Antibody Fv variants against a MarR family regulator

The starting design is an antibody Fv modelled against a DNA-binding MarR family transcriptional regulator from Actinomycetes. Its heavy chain lies mostly across the target's helices, and its light chain meets an adjoining loop. All structures and outcomes here are computed predictions, and none has been tested by experiment.

Target sequence: MSHPRHELDQVVHSPVRFSIMAALSPLDRAEFRMLRDTVEVSDSALSQHLTTLEQADYIIVTKAQKGRRTTTWVSLTPTGREAFRHHLQTLNRIAQQPAAGDAE

Starting design: VH: QVQLVQSGAEVKKPGASVKVSCKGSGYIFLFSGIHWVRQAPGQRLEWIGEIIPIVNLKKYNQKFKGRVTLTVDISASTAYMELSSLRSEDTAVYYCARRDLPDSYFTNIWGQGTLVTVSS VL: DVVMTQSPLSLPVTPGEPASISCRSSQSLLGSDGKNRLNWYLQKPGQSPQLLIYGASNRASGVPDRFSGSGSGTDFTLKISRVEAEDVGVYYCMQGLQWPLTFGQGTKVEIK

Structure prediction before any mutation:
């Protein structure tokens, strides 16, 4: 009988990366600036976290034209959406754990 | 038994404000987005906005132009919608609704609705 | 804003007969993941809306098999294979692709 914390996804279990995935979850895609402003980090910090998420196959980063400029868009992959759902379920199981050890 | 329970009907005069509450139970309030939707008599459903507590994300329909404020009290598992500078055309039933899963793009759990009547 | 247009706006039906409702959007609702962000709701008299179909074609939990959704992109259809008395109410399509979220005008289904 393992403690549910062992199922926490360390890629998702970062304050900033968790916030990025939470912000993406209700959206088809989000612009880089919208994510930056929502999670309140610098451009460089956001880029580093997005690289980590992309390497895990949790997001896709695309370039698209918006009028005369190229913008950067971010979407959750199906794998990323599943990882986020699992992470929330694991957090819920931890929050509902009875007192540690043999406590009943 | 996921539930959203809204505050009772309100009668207001033009220019006043109203604050409708929406208490959730049976789920983790922090992780779900709460949408607010209204329906004037004989009219279609109209989206007011959404609040997602875990990321403090708030998005409003521009039609309301700063007259609406969405807030949450996480410890009370309650969302609030405040609409100010009321007009007679704001008479409607106001609903809160949540997504079934945190990443859903649809809402399947709705409050019972709150009738707000604005009349002189 | 994405404009959602339903037809017909009124649909009197005889119980046991099929019914069909059309919804058209002003732009594609096909997301980058290949899923259509089109949902159907039923609002029975005096009740809150209830979800029938999500993602154009998926029945929500507890929704009878007589309800089916189809379509992609900008054109969507809700079908009721055999209308029952409990199916009366106003049917709305809704797009969940982008803010502001928008609804169709509604189709009132009633027994004639």
């Amino acid at each position: 009988m393992s403690h549910p914390r062992h199922e926490l996804d360390q890629v998702v279990h970062s304050p900033v990366r968790f916030s990025i995935m939470a912000a993406l979850s209700p959206l088809d895609r989000a612009e880089f600036r919208m994510l930056r402003d929502t999670v309140e980090v610098s451009d460089s910090a956001l880029s580093q976290h997005l690289t980590t998420l992309e390497q895990a196959d949790y997001i896709i980063v695309t370039k698209a034209q918006k009028g005369r400029r190229t913008t950067t868009w971010v979407s959750l992959t199906p794998t990323g959406r599943e990882a986020f759902r699992h992470h929330l379920q694991t957090l819920n199981r931890i929050a509902q754990q009875p007192a540690a050890g043999d406590a009943e | 038994q996921v539930q959203l329970v809204q505050s009772g009907a309100e009668v207001k005069k033009p220019g006043a404000s109203v604050k409708v509450s929406c208490k959730g139970s049976g789920y983790i309030f922090l992780f779900s987005g709460i949408h607010w939707v209204r329906q004037a008599p004989g009219q279609r459903l109209e989206w007011i906005g959404e609040i997602i507590p875990i990321v403090n994300l708030k998005k409003y329909n521009q039609k309301f132009k700063g007259r609406v404020t969405l807030t949450v009290d996480i410890s009370a598992s309650t969302a609030y919608m405040e609409l100010s500078s009321l007009r007679s055309e704001d008479t409607a039933v106001y609903y809160c609704a949540r997504r079934d899963l945190p990443d859903s793009y649809f809402t399947n759990i709705w409050g019972q609705g709150t009738l707000v009547t604005v009349s002189s | 804003d994405v404009v959602m247009t339903q037809s017909p706006l009124s649909l009197p039906v005889t119980p046991g007969e099929p019914a069909s409702i059309s919804c058209r959007s002003s732009q594609s609702l096909l997301g980058s993941d290949g899923k259509n962000r089109l949902n159907w709701y039923l609002q029975k008299p005096g009740q809150s809306p209830q979800l029938l179909i999500y993602g154009a074609s998926n029945r929500a939990s507890g929704v009878p098999d007589r309800f089916s959704g189809s379509g992609s992109g900008t054109d969507f259809t809700l079908k009721i294979s055999r209308v029952e008395a409990e199916d009366v109410g106003v049917y709305y399509c809704m797009q969940g692709l982008q803010w502001p979220l928008t609804f169709g005008q509604g189709t009132k289904v009633e027994i004639k």

Binder residues carry H: for the heavy chain or L: for the light chain, and unprefixed residues belong to the target. Numbering is sequential along each chain and follows no antibody scheme.

At the start, H:Ile54, H:Val55 and H:Leu57 rest against Phe18, Ser19 and Thr38 respectively. H:Phe31 and H:Pro102 meet at Leu88, and H:Asp103 forms a salt bridge with Arg85. On the light side, L:Trp99 covers Leu27 and Met34, while L:Ser32, L:Asp33, L:Arg37 and L:Leu97 gather around Asp28 in the target loop.

Trial 1. When L:Leu97 to Val is introduced into the starting design, predicted binding improves greatly. The leucine, in CDR-L3, only leans against Asp28. Valine contacts both Asp28 and Arg29, and its backbone hydrogen-bonds to theirs. A short, beta-branched side chain favors an extended backbone, which may explain this pairing. Nearby, L:Gln27 gains a hydrogen bond to Arg29 and L:Arg37 to the Pro26 backbone, although H:Pro102 loses its bond to Ser25. This variant becomes the baseline, the best design so far, on which further mutations are made.

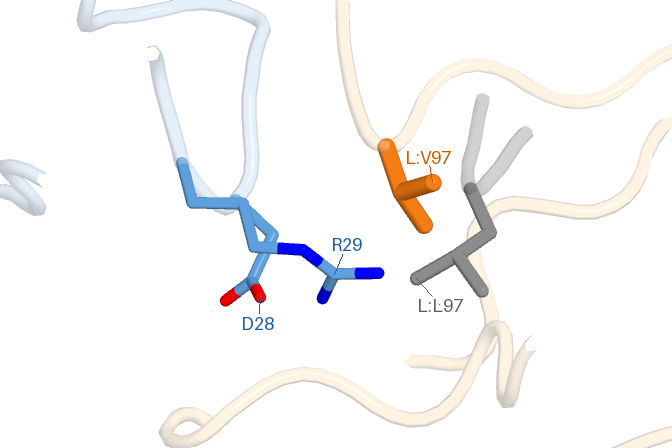
L:Leu97 to Val beside Asp28 and Arg29, with the old side chain gray, the new one orange and target residues blue. Only one of the repeated predictions is pictured each time, with dashes for its possible hydrogen bonds; the text goes by what most predictions agree on, which may be fewer bonds.

Trial 2. Combining H:Ser104 to Lys with L:Val97 to Gln strongly disfavors predicted binding. In the baseline, H:Ser104 of CDR-H3 only grazes Pro26, whereas L:Val97 pairs with Asp28 and Arg29. The variant cannot be placed reliably on the target. A long, polar glutamine may unsettle that pairing, but the lysine could also contribute.

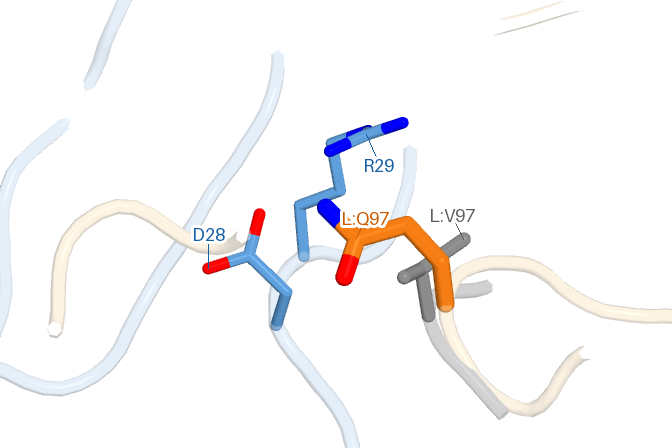
L:Val97 to Gln with Asp28 and Arg29, overlaid on the baseline pose.

Trial 3. H:Ile28 to Leu with L:Val97 to Asp is computed to be highly unfavorable. H:Ile28 sits at the edge of the interface near Asn92 and Gln96. The variant's own contacts are uncertain, but aspartate in place of L:Val97 would put a negative charge beside Asp28. Repulsion is a plausible cause, though the mutations are not tested apart.

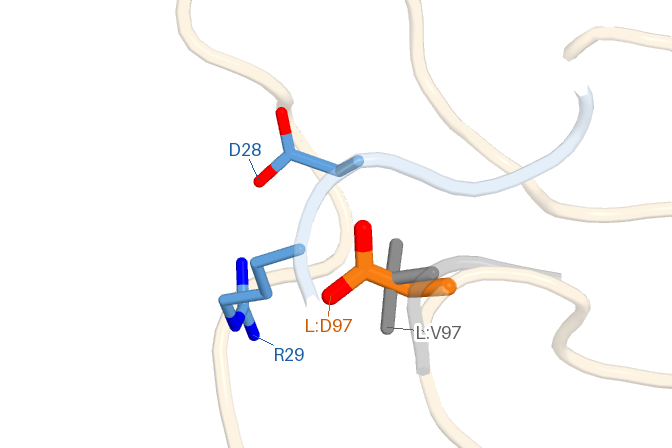
L:Val97 to Asp with Asp28 and Arg29, overlaid on the baseline pose.

Trial 4. With L:Gln27 to Gly and L:Ser28 to Asn, binding holds about steady, per the model. Glycine gives up the glutamine's hydrogen bond to Arg29, while asparagine keeps the backbone bond that serine makes to the same residue. The L:Gln27 side chain therefore seems dispensable, at least in this pairing. Neither CDR-L1 mutation is kept.

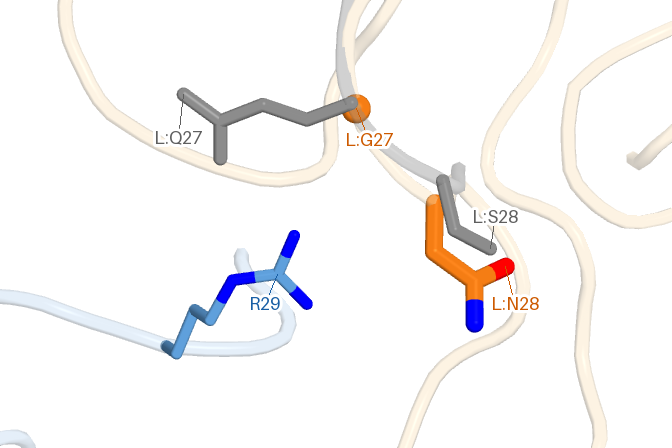
L:Ser28 to Asn and L:Gln27 to Gly beside Arg29.

Trial 5. H:Arg99 to Asn with L:Trp99 to Tyr is a large predicted impairment. The arginine lies against Pro26, and the tryptophan now spans a mostly nonpolar patch of Ala23, Leu27, Ala30, Met34, Leu35 and Thr38. No dependable arrangement emerges for the variant. Both replacements are smaller and may cover these surfaces less well.

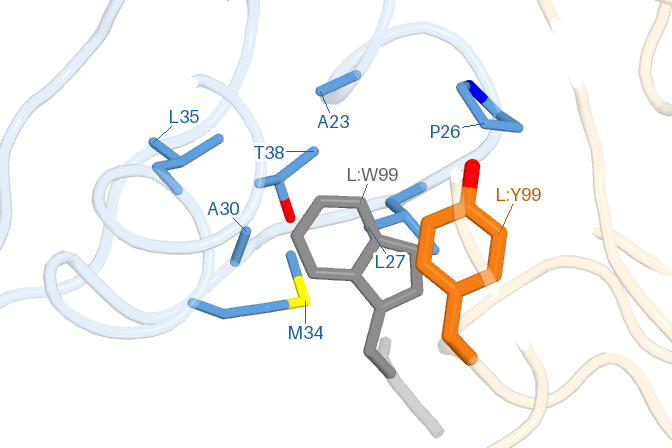
L:Trp99 to Tyr with Ala23, Leu27, Met34, Leu35 and Thr38.

Trial 6. For predicted binding, L:Trp99 to Leu is harmful. Leucine still reaches Leu27 and Met34 but lets go of Ala23, Ala30, Leu35 and Thr38. H:Lys59 picks up contact with Ala23, including a hydrogen bond to its backbone, without making up the loss. The patch appears to need the breadth of the indole ring as well as its hydrophobicity.

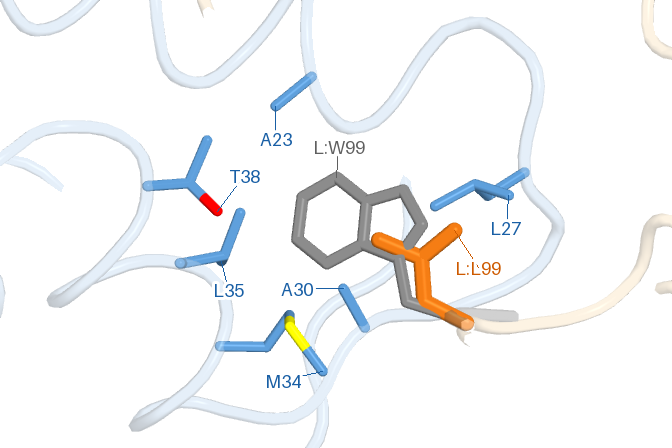
L:Trp99 to Leu with Ala23, Leu27, Ala30, Met34, Leu35 and Thr38.

Trial 7. When H:Val55 to Asn and L:Ser28 to Asp enter the baseline, modelled binding declines sharply. The valine, in CDR-H2, sits against Phe18 and Ser19, and the serine bonds to Arg29 through its backbone. The variant's position is unresolved. A polar amide may be a poor partner for the Phe18 ring, though the aspartate's share is unknown.

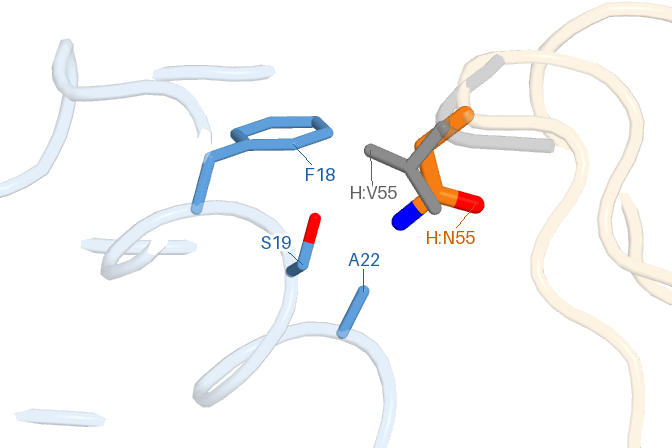
H:Val55 to Asn with Phe18, Ser19 and Ala22.

Trial 8. L:Val97 to Met, within CDR-L3, disfavors predicted binding. Methionine keeps the backbone pairing with Asp28 and Arg29 but no longer nestles against Arg29. L:Arg37 also trades its hydrogen bond to the Pro26 backbone for a salt bridge with Asp28. Backbone pairing thus seems to be only part of valine's advantage, and its compact shape probably matters too.

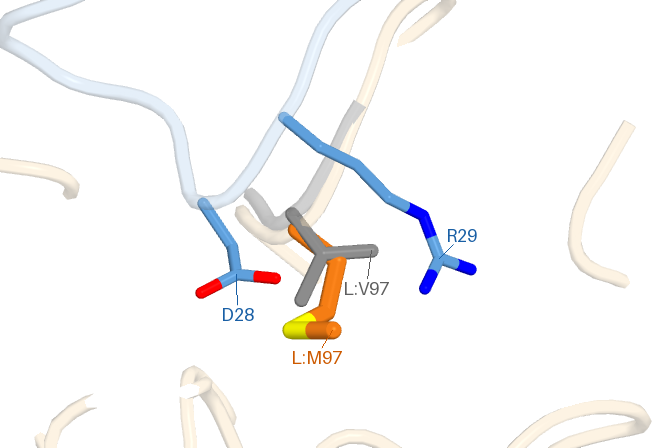
L:Val97 to Met beside Asp28 and Arg29.

Trial 9. H:Tyr105 to His with L:Arg37 to Tyr is very unfavorable in the prediction. H:Tyr105 only brushes Pro26. L:Arg37 bonds to the Pro26 backbone and lies along Leu27 and Asp28, though close to the like charge of Arg81. Tyrosine would remove that repulsion, yet the variant finds no reliable placement, so charge relief does not appear sufficient in this pair.

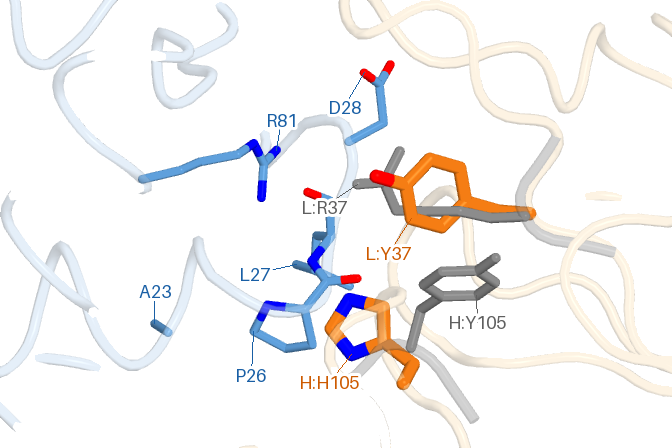
L:Arg37 to Tyr and H:Tyr105 to His with Pro26, Leu27, Asp28 and Arg81, overlaid on the baseline pose.

Trial 10. With H:Leu57 to Ile and L:Arg37 to Leu, binding drops steeply, per the model. H:Leu57 fits against Ser19, Ala23 and Thr38, and isoleucine would move its branch point closer to the backbone. A leucine side chain cannot supply the hydrogen bond from L:Arg37 to Pro26. Either could matter, and the modelled complex is too uncertain to say which.

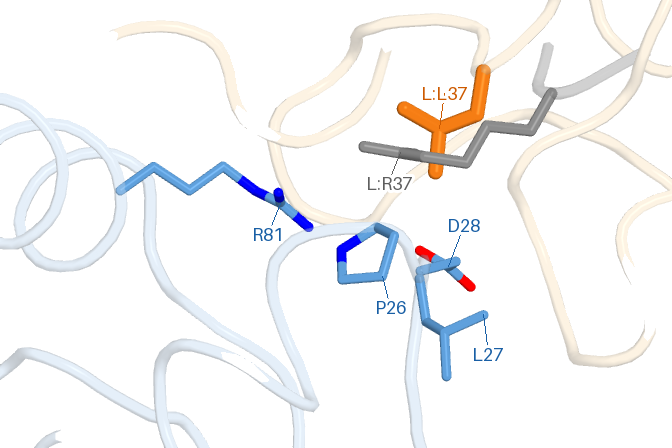
L:Arg37 to Leu with Pro26, Leu27, Asp28 and Arg81.

Trial 11. L:Gly31 to Tyr, L:Ser32 to Asn and L:Gly96 to Ile together are a severe expected impairment. Both glycines skim the target loop near Asp28, to which the serine's backbone is hydrogen-bonded. The variant has no trustworthy fit. All these mutations add bulk beside the loop, so crowding is a reasonable guess.

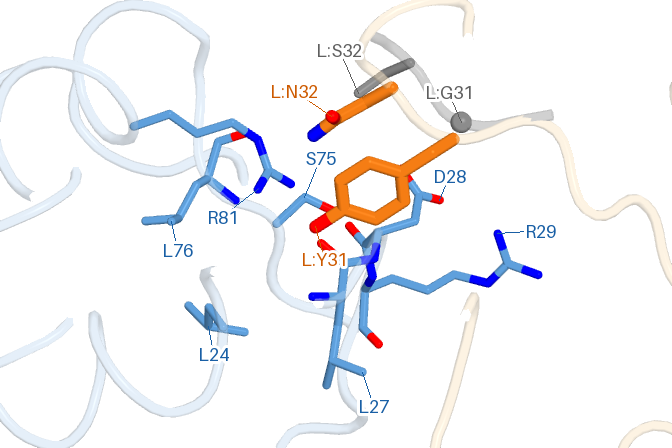
L:Gly31 to Tyr and L:Ser32 to Asn with Leu27, Asp28, Arg29 and Arg81, overlaid on the baseline pose.

Trial 12. For computed binding, the combination of H:Phe31 to Tyr, L:Arg37 to Tyr and L:Gly96 to Glu is very harmful. In the baseline, the phenylalanine contacts Leu91 and Asn92, while the arginine and glycine face the stretch from Pro26 to Asp28. The new contacts cannot be established. Removing a positive charge and adding a negative one near Asp28 may be the trouble.

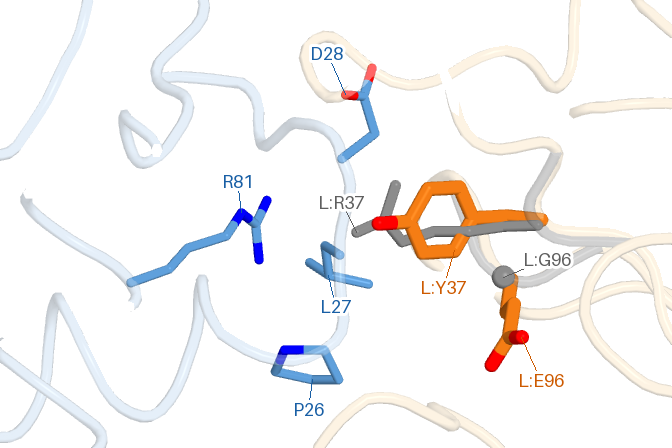
L:Arg37 to Tyr and L:Gly96 to Glu with Pro26, Leu27, Asp28 and Arg81, overlaid on the baseline pose.

Trial 13. When H:Leu57 to Tyr and L:Ser28 to Gln are introduced, predicted binding declines greatly, and the Fv has no clear seat on the target. The backbone bond from L:Ser28 to Arg29 survives asparagine in trial 4, so suspicion leans toward the tyrosine. Its ring may be too large for the leucine's place among Ser19, Ala23 and Thr38, though it is not tested alone.

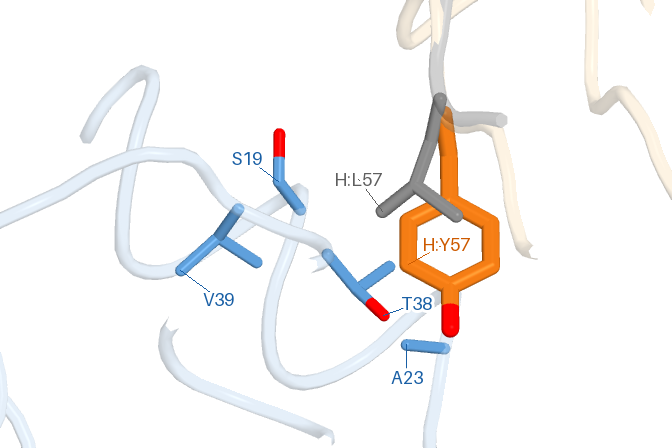
H:Leu57 to Tyr with Ser19, Ala23, Thr38 and Val39, overlaid on the baseline pose.

Trial 14. Pairing H:Tyr105 to Glu with L:Trp99 to Leu strongly disfavors modelled binding. The tyrosine's light touch on Pro26 and the tryptophan's broad coverage both go, and neither replacement holds a lasting contact. H:Leu57 also leaves Ser19, and H:Asp103 leaves Ser25. The leucine alone does less harm in trial 6, which suggests that glutamate adds damage even at this peripheral position.

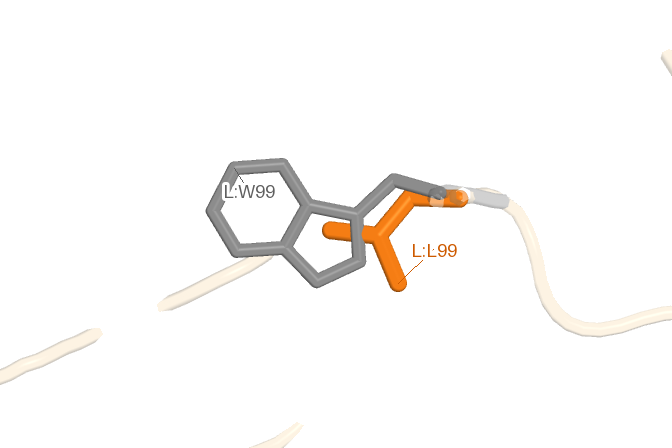
L:Trp99 to Leu, with the baseline binder overlaid on the variant's pose.

Trial 15. L:Gly31 to Phe is predicted to be highly unfavorable. The glycine makes only glancing contact with Asp28, and the variant cannot be positioned with confidence. The ring may lack room, or CDR-L1 may need a backbone shape that glycine adopts more easily. A residue with little direct contact can still be hard to replace.

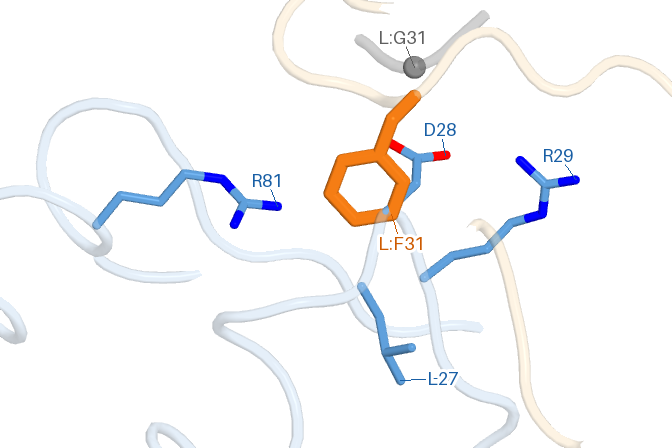
L:Gly31 to Phe with Leu27, Asp28, Arg29 and Arg81, overlaid on the baseline pose.

Trial 16. With L:Gly96 to Ser, binding holds roughly steady, per the model. Serine, like glycine, only skims Pro26, Leu27 and Asp28. L:Ser32 and L:Arg37 gain polar contacts with Asp28, while the bonds from L:Gln27 to Arg29 and L:Arg37 to Pro26 disappear. These exchanges may cancel out, and the baseline keeps glycine.

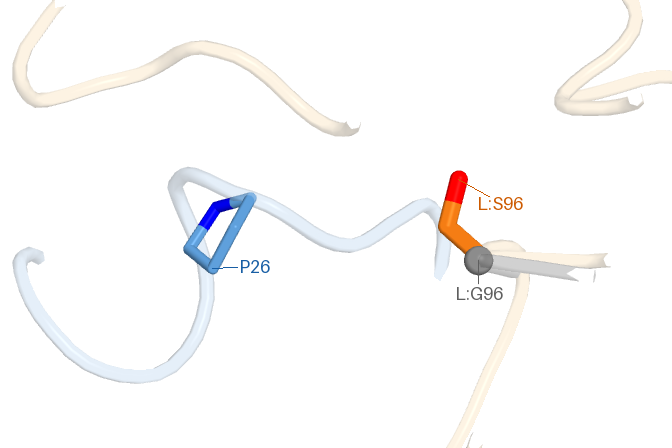
L:Gly96 to Ser beside Pro26.

Trial 17. H:Phe31 to Tyr, H:Ser104 to Pro and L:Arg37 to Trp together are a predicted improvement. The tyrosine exchanges Leu91 for Leu88, stays against Asn92 and hydrogen-bonds to its backbone. Proline settles against Pro26, which serine hardly reaches, and may stiffen CDR-H3. Tryptophan loses the arginine's bond to Pro26 but keeps Leu27 and Asp28, and it lies against Arg81, where like charges previously met.

Elsewhere, H:Arg99 gains a hydrogen bond to Ser25 and H:Leu101 reaches Phe84 and Leu88, while L:Gln27 and L:Gln98 lose their bonds to Arg29. No single mutation can take the credit, and all three pass into the new baseline.

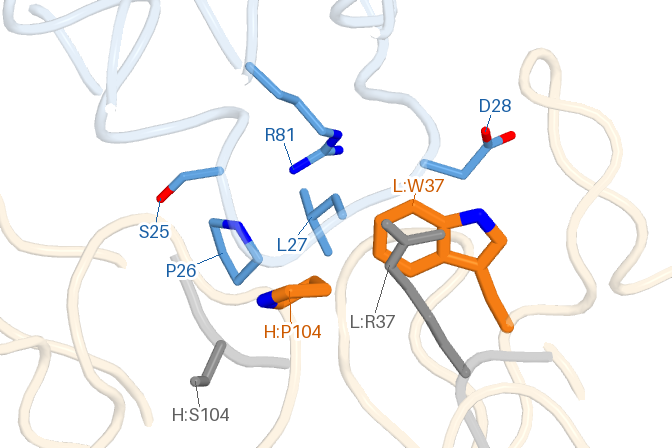
L:Arg37 to Trp and H:Ser104 to Pro with Ser25, Pro26, Leu27, Asp28 and Arg81.

Trial 18. For predicted binding, H:Tyr31 to Phe with H:Pro102 to Tyr is beneficial. The restored phenylalanine gives up the hydrogen bond to Asn92 but contacts Leu88, Leu91 and Asn92. Where proline simply rests on Arg85 and Leu88, H:Tyr102 bonds to Arg85 through its backbone, hydrogen-bonds to the Leu88 backbone and lies along Leu88 and Gln89. This fuller engagement of the helix may outweigh losing the H:Asp103 salt bridge to Arg85 and the H:Leu101 contact with Phe84. Both mutations are kept, and their separate effects are unknown.

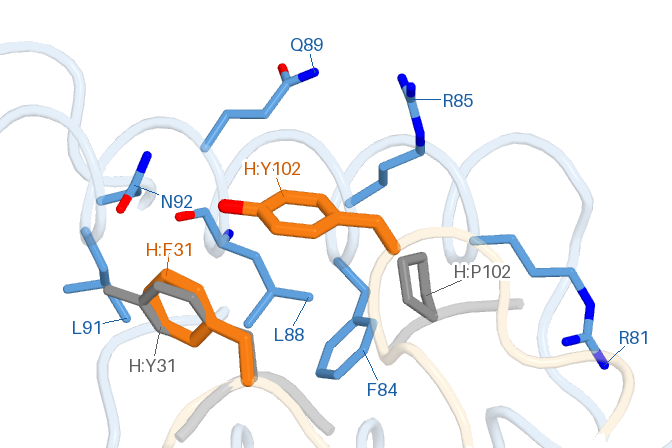
H:Pro102 to Tyr and H:Tyr31 to Phe with Arg85, Leu88, Gln89, Leu91 and Asn92.

The design from trial 18 is the best overall, with a confidently modelled interface and far better predicted binding than the start. Its net mutations are H:Pro102 to Tyr, H:Ser104 to Pro, L:Arg37 to Trp and L:Leu97 to Val.

Final design: VH: QVQLVQSGAEVKKPGASVKVSCKGSGYIFLFSGIHWVRQAPGQRLEWIGEIIPIVNLKKYNQKFKGRVTLTVDISASTAYMELSSLRSEDTAVYYCARRDLYDPYFTNIWGQGTLVTVSS VL: DVVMTQSPLSLPVTPGEPASISCRSSQSLLGSDGKNWLNWYLQKPGQSPQLLIYGASNRASGVPDRFSGSGSGTDFTLKISRVEAEDVGVYYCMQGVQWPLTFGQGTKVEIK

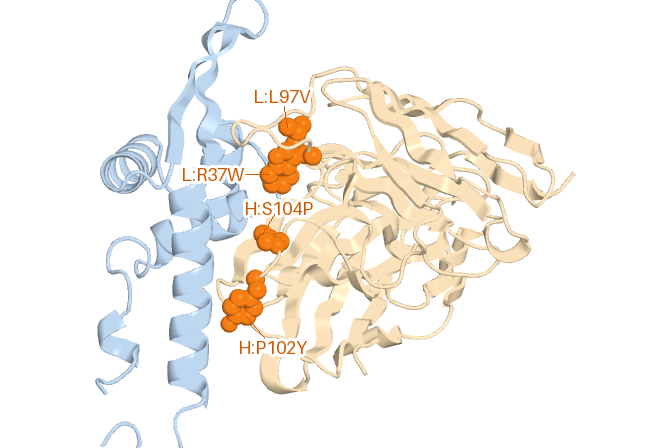
The final complex, with the target pale blue, the binder pale orange and side chains that differ from the start as orange spheres.

At the target loop from Pro26 to Ala30, the predictions favor backbone pairing supported by compact side chains. L:Val97 is the clearest case, outperforming both leucine and methionine. Its neighbor L:Gly96 tolerates serine, and L:Gly31 is best left small. The nonpolar patch around Leu27 and Met34 favors the broad ring of L:Trp99. L:Trp37 appears to suit the space between the loop and Arg81, although its support comes from a combination, and combinations with tyrosine or leucine there fare badly.

On the heavy chain, where all the evidence comes from combined mutations, the predictions favor aromatic H:Phe31 and H:Tyr102 along the Leu88 helix, H:Arg99 and H:Pro104 by Ser25 and Pro26, and aliphatic H:Val55 and H:Leu57 against Phe18, Ser19 and Thr38. They argue against shrinking L:Trp99 or putting a bulky ring at L:Gly31. More tentatively, they also disfavor acidic replacements for L:Gly96, L:Val97 or H:Tyr105, and a polar side chain facing Phe18.